# Designing a minibinder for an archaeal lipoate-protein ligase

The target is an archaeal lipoate-protein ligase, or possibly one domain of it.

Target sequence: MTRSGSVKVPDGKLVEVTLTGDERIESARVTGDFFLEPPEARAELEAALEGKPLDVDREALVEAIEAVDAQFIGFDADHLAEATMEAIA

Starting binder: MSKEELLKLAKAILDKLMDFKKEKVRKELGLSPGDPLPMMSITLEDIEEFAEEEKDNPEMVEYLKIFKKLYKKKGPKFLNELFKAYVEYLNQ

Structure prediction before any mutation:
């Protein structure tokens, strides 16, 4: 089952999460007008979302996202967590 | 290099470099202005193409010479350091 959610950041751009899974997030893709550095952190970011139960709370998502050793340009962990929560809902 | 010098370099280069990358991706994917962009990262190829695009901009040419010298000395992690300084600045 494919689910999606999005959150508008202060400059009007959207952070969008598309995910699949029945009881747990099996795959996640993050899109939006932003940069992630370094490029290898993309897999770490997606892995921070993947495996989480669909009843995960927002604070657990924020902690997992913030643990990724990366620079987020254009969004923050709270924006991504909110988009993910919307996709799950 | 001091934190202040690193930030000056980051601010001078990264805004324009990111705009360059966004337009490159928009063209490659056939996107209209306002269409959502995919997640992006800067590669060395992007920097080399940006440098060619900016070859008639003397101020940018000088900043890119400094960048290339430091990149040659420190390797790819220098780009990560530059973005880290830039993000810390944006969060002030």
């Amino acid at each position: 089952m494919t689910r999606s959610g999005s959150v508008k950041v202060p400059d009007g751009k959207l952070v969008e999460v598309t995910l699949t899974g029945d009881e747990r997030i099996e795959s996640a893709r993050v899109t939006g007008d932003f940069f992630l550095e370094p490029p290898e952190a993309r897999a770490e970011l997606e892995a921070a979302l993947e495996g989480k139960p669909l009843d995960v709370d927002r604070e657990a998502l924020v902690e997992a996202i913030e643990a990724v050793d990366a620079q987020f340009i254009g969004f923050d962990a709270d924006h991504l967590a909110e988009a993910t929560m919307e996709a799950i809902a | 290099m001091s934190k202040e010098e690193l930030l000056k370099l980051a601010k001078a280069i990264l805004d324009k470099l990111m705009d360059f990358k966004k337009e490159k991706v928009r063209k490659e994917l056939g996107l209209s202005p306002g269409d959502p962009l995919p997640m992006m990262s800067i590669t060395l190829e992007d920097i080399e193409e940006f440098a060619e695009e900016e070859k008639d901009n003397p101020e940018m040419v000088e900043y890119l010479k400094i960048f290339k010298k430091l990149y040659k000395k420190k390797g790819p992690k220098f780009l990560n350091e530059l973005f880290k300084a830039y993000v810390e600045y944006l969060n002030q």

All structures and binding outcomes here are computed predictions, with no affinity measurements behind them.

## Trial 1

What does L37Y+M39L do in the binder's loop?

Prediction: The pair is advantageous and becomes the incumbent. Y37 keeps the backbone hydrogen bond to target G32 and packing on D33. L39 still meets target F34 and L36, adds V30, and hydrogen-bonds through the backbone with R42. Branched leucine may fit this greasy patch better, though either change could be responsible.

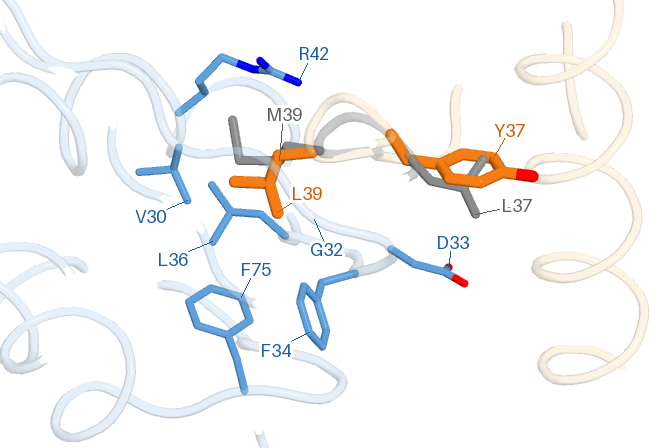
M39L+L37Y near target V30, G32, D33 and F34, with old side chains gray, new ones orange and target residues blue. In every panel, a dashed line is a polar contact in that particular model; the description keeps to bonds found in a majority of the models.

## Trial 2

How does Y37F+S41N, in the same loop, compare?

Prediction: Binding is greatly reduced. F37 keeps the tyrosine's contacts, but N41 loses serine's hydrogen bond to the backbone of target L36. The short hydroxyl side chain may be what fits there.

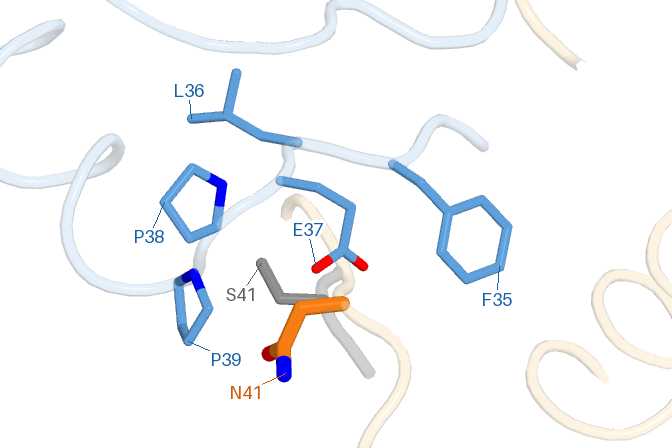
S41N beside target L36, E37 and P39.

## Trial 3

What about M40F+F83Y, in the loop and helix 4?

Prediction: This is very damaging. The pose shifts, and position 40 loses its packing on target D33 and backbone bond to F34. Y83 leaves target E37 and hydrogen-bonds to D11, while binder M18 and K21 lose hydrophobic contacts. One new polar bond apparently cannot repay these losses.

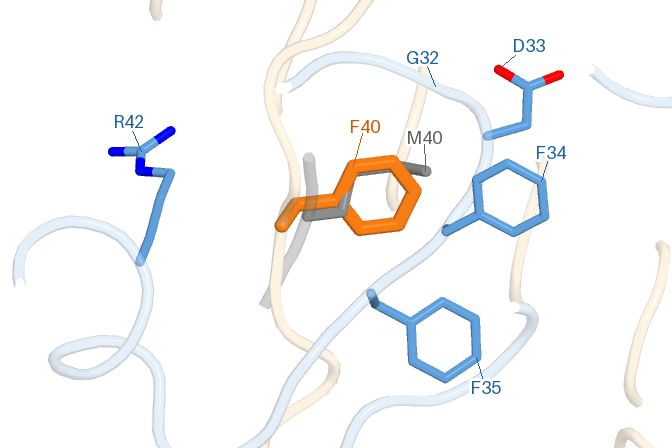
M40F beside target D33, F34 and F35.

## Trial 4

And L39M+M40F+N80M, again in the loop and helix 4?

Prediction: The combination is strongly harmful. M39 loses target L36 but reaches T31 and F75, and F40 keeps methionine's contacts. M80 packs against target E37, P38 and Q71, where asparagine only grazed P38. These contacts leave the decline unexplained.

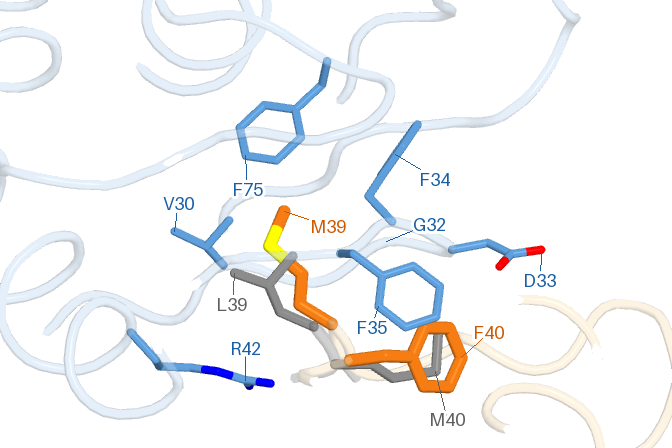
L39M+M40F near target V30, F34, F35 and F75.

## Trial 5

What follows from K21V+L39A, in helix 1 and the loop?

Prediction: Binding falls sharply, and no reliable pose emerges. In the incumbent, K21 lies against target F35 and L39 against V30, F34 and L36. Shortening both probably removes useful hydrophobic surface.

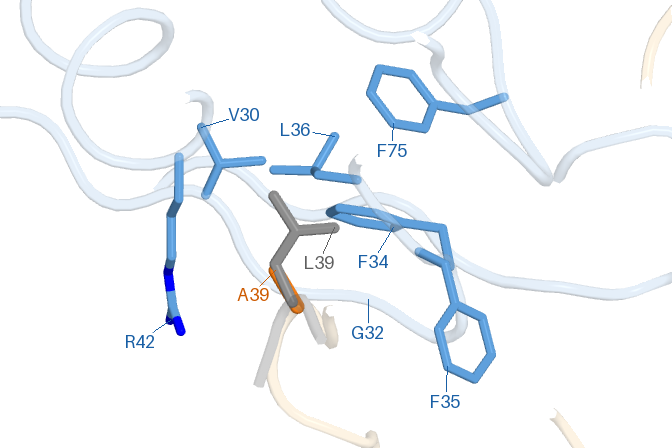
L39A near target V30, F34 and L36.

## Trial 6

How does the loop respond to P38S+M40Q?

Prediction: The changes are highly damaging. S38, like proline, only brushes the target. Q40 retains the backbone bonds to target F34 and L36 but stops packing on D33, while binder R26 gains a salt bridge to D33. Losing proline's rigidity or methionine's nonpolar character could be the cost.

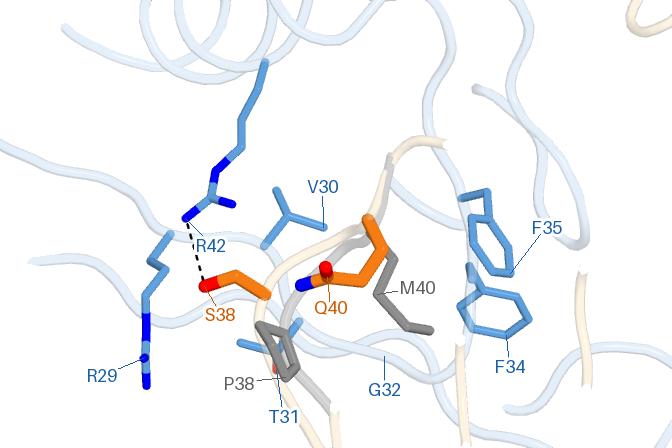
M40Q+P38S near target T31, G32, F34 and F35.

## Trial 7

What happens with the neighbouring loop changes P38L+L39E?

Prediction: They are severely harmful, leaving the placement uncertain. P38 has little target contact but may hold the loop's shape. Glutamate would put a charge where L39 meets target V30, F34 and L36, plausibly a poor exchange even with R42 nearby.

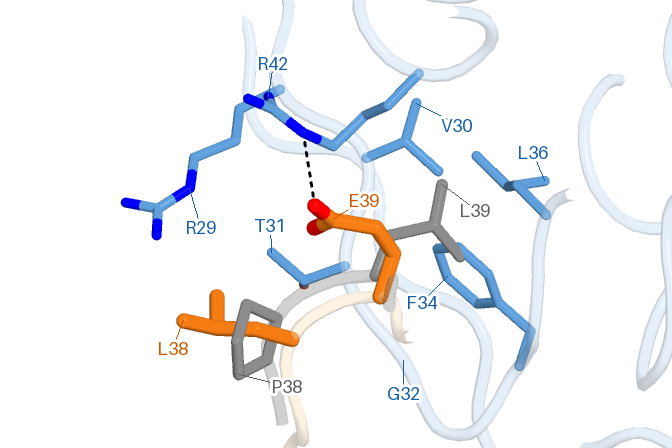
L39E+P38L near target V30, F34, L36 and R42.

## Trial 8

What does K22R+N80K do in helices 1 and 4?

Prediction: Binding is improved, giving a new incumbent. R22 keeps the salt bridge to target D33 and adds packing on F35, though it remains near the positively charged K13. K80 forms a salt bridge with target D69, which asparagine lacked. Either gain may offset binder F83 and V87 leaving target I73.

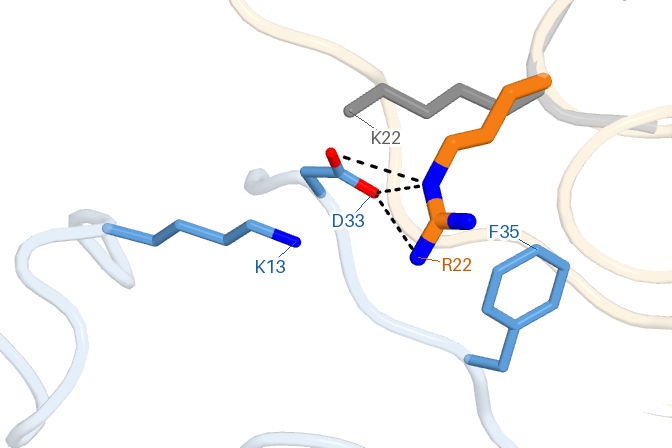
K22R with target K13, D33 and F35.

## Trial 9

How does I42A+K80L fare, in the loop and helix 4?

Prediction: It is very harmful. A42 still touches target F35 but loses isoleucine's packing on E37. L80 gives up the bridge to target D69 and merely skims Q71 and I73. Lost bulk and lost charge could both matter.

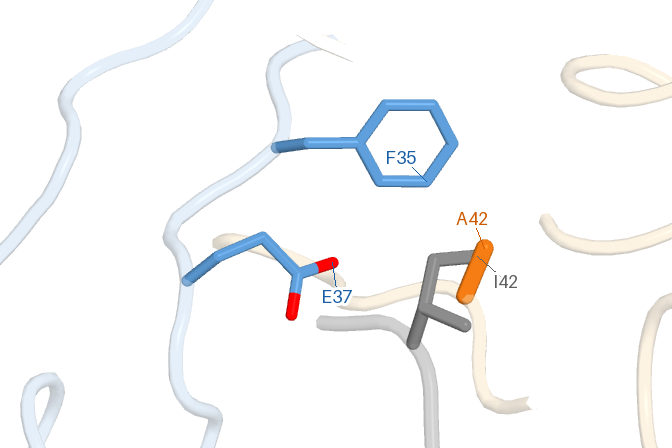
I42A with target F35 and E37.

## Trial 10

What about L14M+V61A+F83I, in helices 1, 3 and 4?

Prediction: The set is helpful and becomes the incumbent. Positions 14 and 61 have no lasting target contact before or after. I83 keeps phenylalanine's contacts with target E37 and Q71 and adds I73. Binder K80 trades its bridge for packing on target E37 and a backbone bond to Q71. The smaller I83 may seat the helix better, but its effect is not isolated.

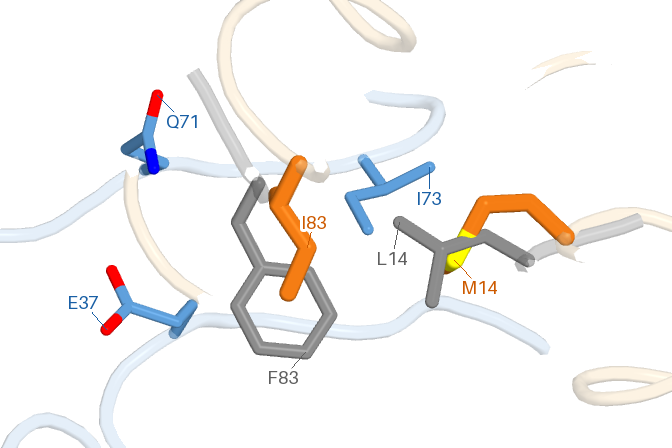
F83I+L14M, with target E37, Q71 and I73.

## Trial 11

How does Y37L+K80S, in the loop and helix 4, compare?

Prediction: Binding is much reduced. L37 keeps the backbone bond to target G32 but no longer packs on D33, and binder R22 loses its salt bridge there. S80 replaces packing on target E37 with a hydrogen bond. The weakened hold on D33 is one possible cause.

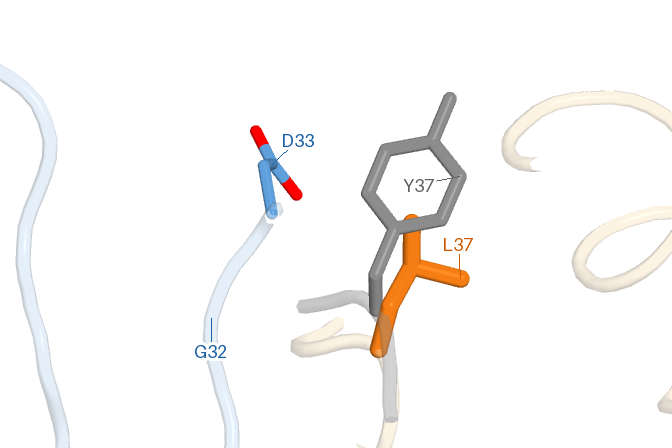
Y37L with target G32 and D33.

## Trial 12

And S41H+K80M, also in the loop and helix 4?

Prediction: The pair is heavily damaging, with no dependable pose. Histidine may be too bulky where S41 bonds to target L36 and touches P39. Methionine also removes K80's positive charge beside the acidic target E37.

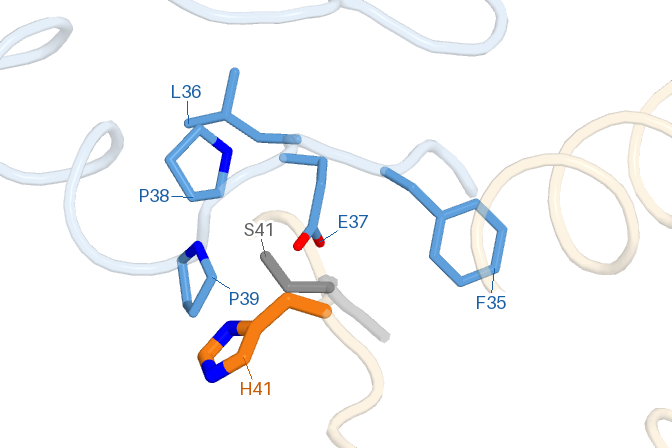
S41H near target L36, E37 and P39.

## Trial 13

What comes of K21Y+K84T, in helices 1 and 4?

Prediction: Binding drops substantially. Y21 rests on target F35 as lysine does. T84 loses the backbone bond to target Q71, and binder K80 releases both E37 and Q71. Threonine, a poorer helix former, may loosen this end of the interface.

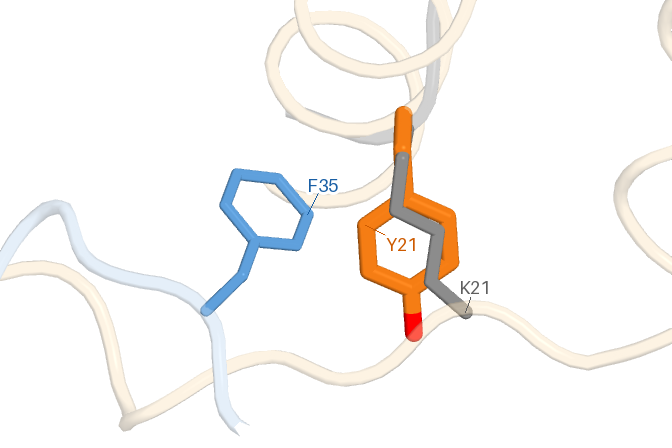
K21Y with target F35.

## Trial 14

What does L39F+I42W do in the loop?

Prediction: It is harmful, though less severely than the preceding trial. F39 keeps leucine's contacts and adds target T31, G32, L36, L45 and F75. W42 extends from target F35 to I73, while binder K80 leaves E37. The rings may crowd the site, but the contacts alone do not explain the loss.

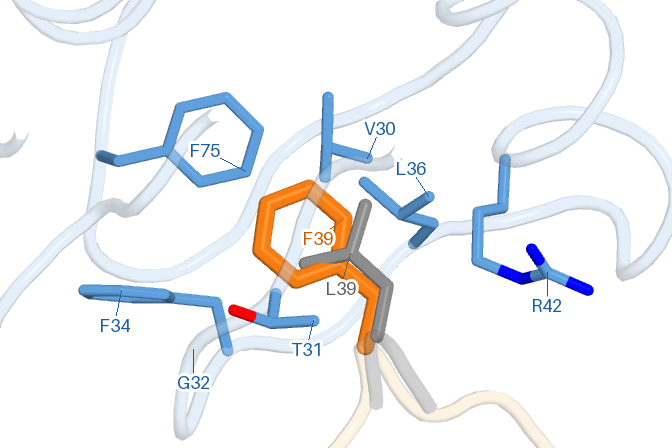
L39F among target V30, F34, L36, R42 and F75.

## Trial 15

How does the loop take P38N+L39V+M40A?

Prediction: The changes are very damaging, and the pose is unresolved. They remove proline's constraint and shorten the side chains that cover target V30, F34 and F35, probably leaving a looser loop with less to grip.

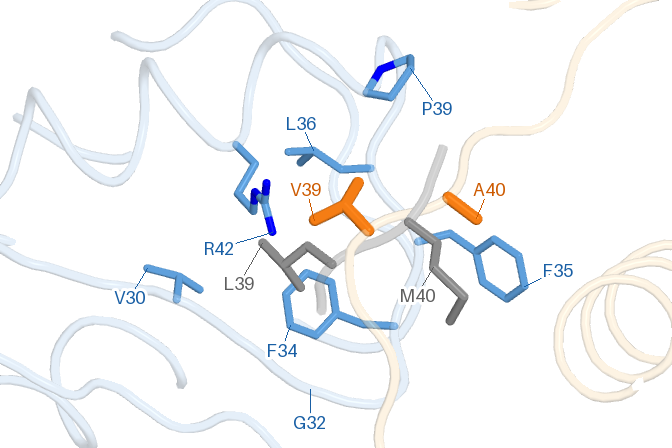
L39V+M40A near target V30, F34 and F35.

## Trial 16

What about R22E+M40W+Y86I, across helix 1, the loop and helix 4?

Prediction: Binding is greatly reduced, without a trustworthy pose. Glutamate would repel target D33, R22's salt-bridge partner. Tryptophan may overfill M40's place against target F35, and isoleucine may miss Y86's contact with I73.

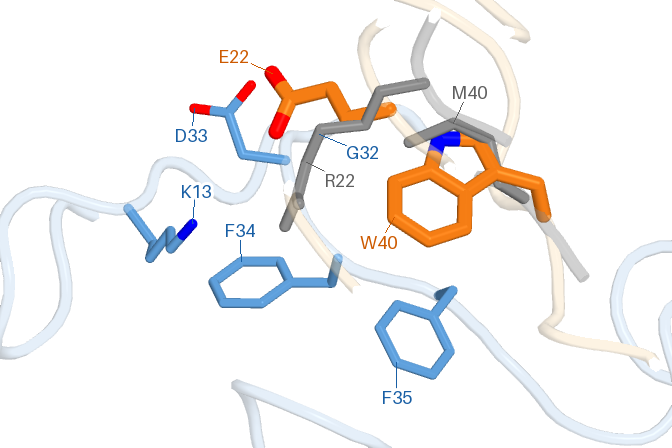
M40W+R22E near target K13, D33 and F35.

## Trial 17

What follows from R22P+I42L+K84R, in helix 1, the loop and helix 4?

Prediction: The set is strongly harmful, and no convincing pose is found. Proline cannot bridge to target D33 and may distort the helix. The milder swaps, at I42 against target F35 and K84 beside Q71, cannot be judged separately.

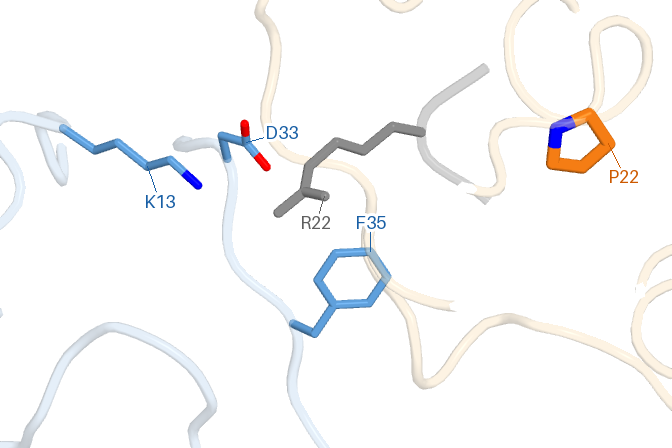
R22P laid onto the incumbent's pose, with target K13, D33 and F35.

## The best design

The incumbent from trial 10 is best overall, carrying L14M+K22R+L37Y+M39L+V61A+N80K+F83I. Its modelled interface is confident, and its predicted binding is far better than the starting binder's.

Final sequence: MSKEELLKLAKAIMDKLMDFKREKVRKELGLSPGDPYPLMSITLEDIEEFAEEEKDNPEMAEYLKIFKKLYKKKGPKFLKELIKAYVEYLNQ

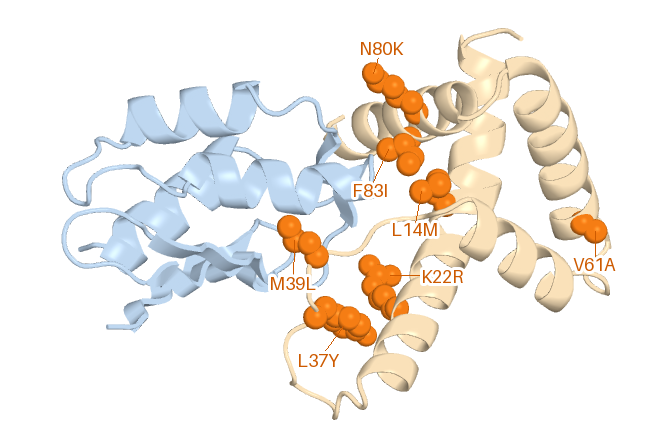
The final complex, with the target pale blue, the binder pale orange and side chains that differ from the start as orange spheres.

## What this target wants

The predictions favor a binder loop whose backbone pairs with target G32, F34 and L36. Along it, they favor tyrosine at 37 over target D33, proline at 38, a medium hydrophobic leucine at 39, flexible methionine at 40 and a small hydrogen-bonding serine at 41.

Target F35 is covered by binder M18, K21, R22, M40 and I42, with the positive R22 also pairing with target D33. Binder M18, I83 and Y86 offer nonpolar surface to target I73, while lysines at 80 and 84 hold the region around target E37 and Q71.

The predictions argue against shrinking or charging binder position 39, placing aromatic rings at 39 or 40, enlarging 41, and removing the positive charge at 22 or 80. Additional contacts alone do not ensure better predicted binding. Since every trial combines changes, each single-position preference remains an inference.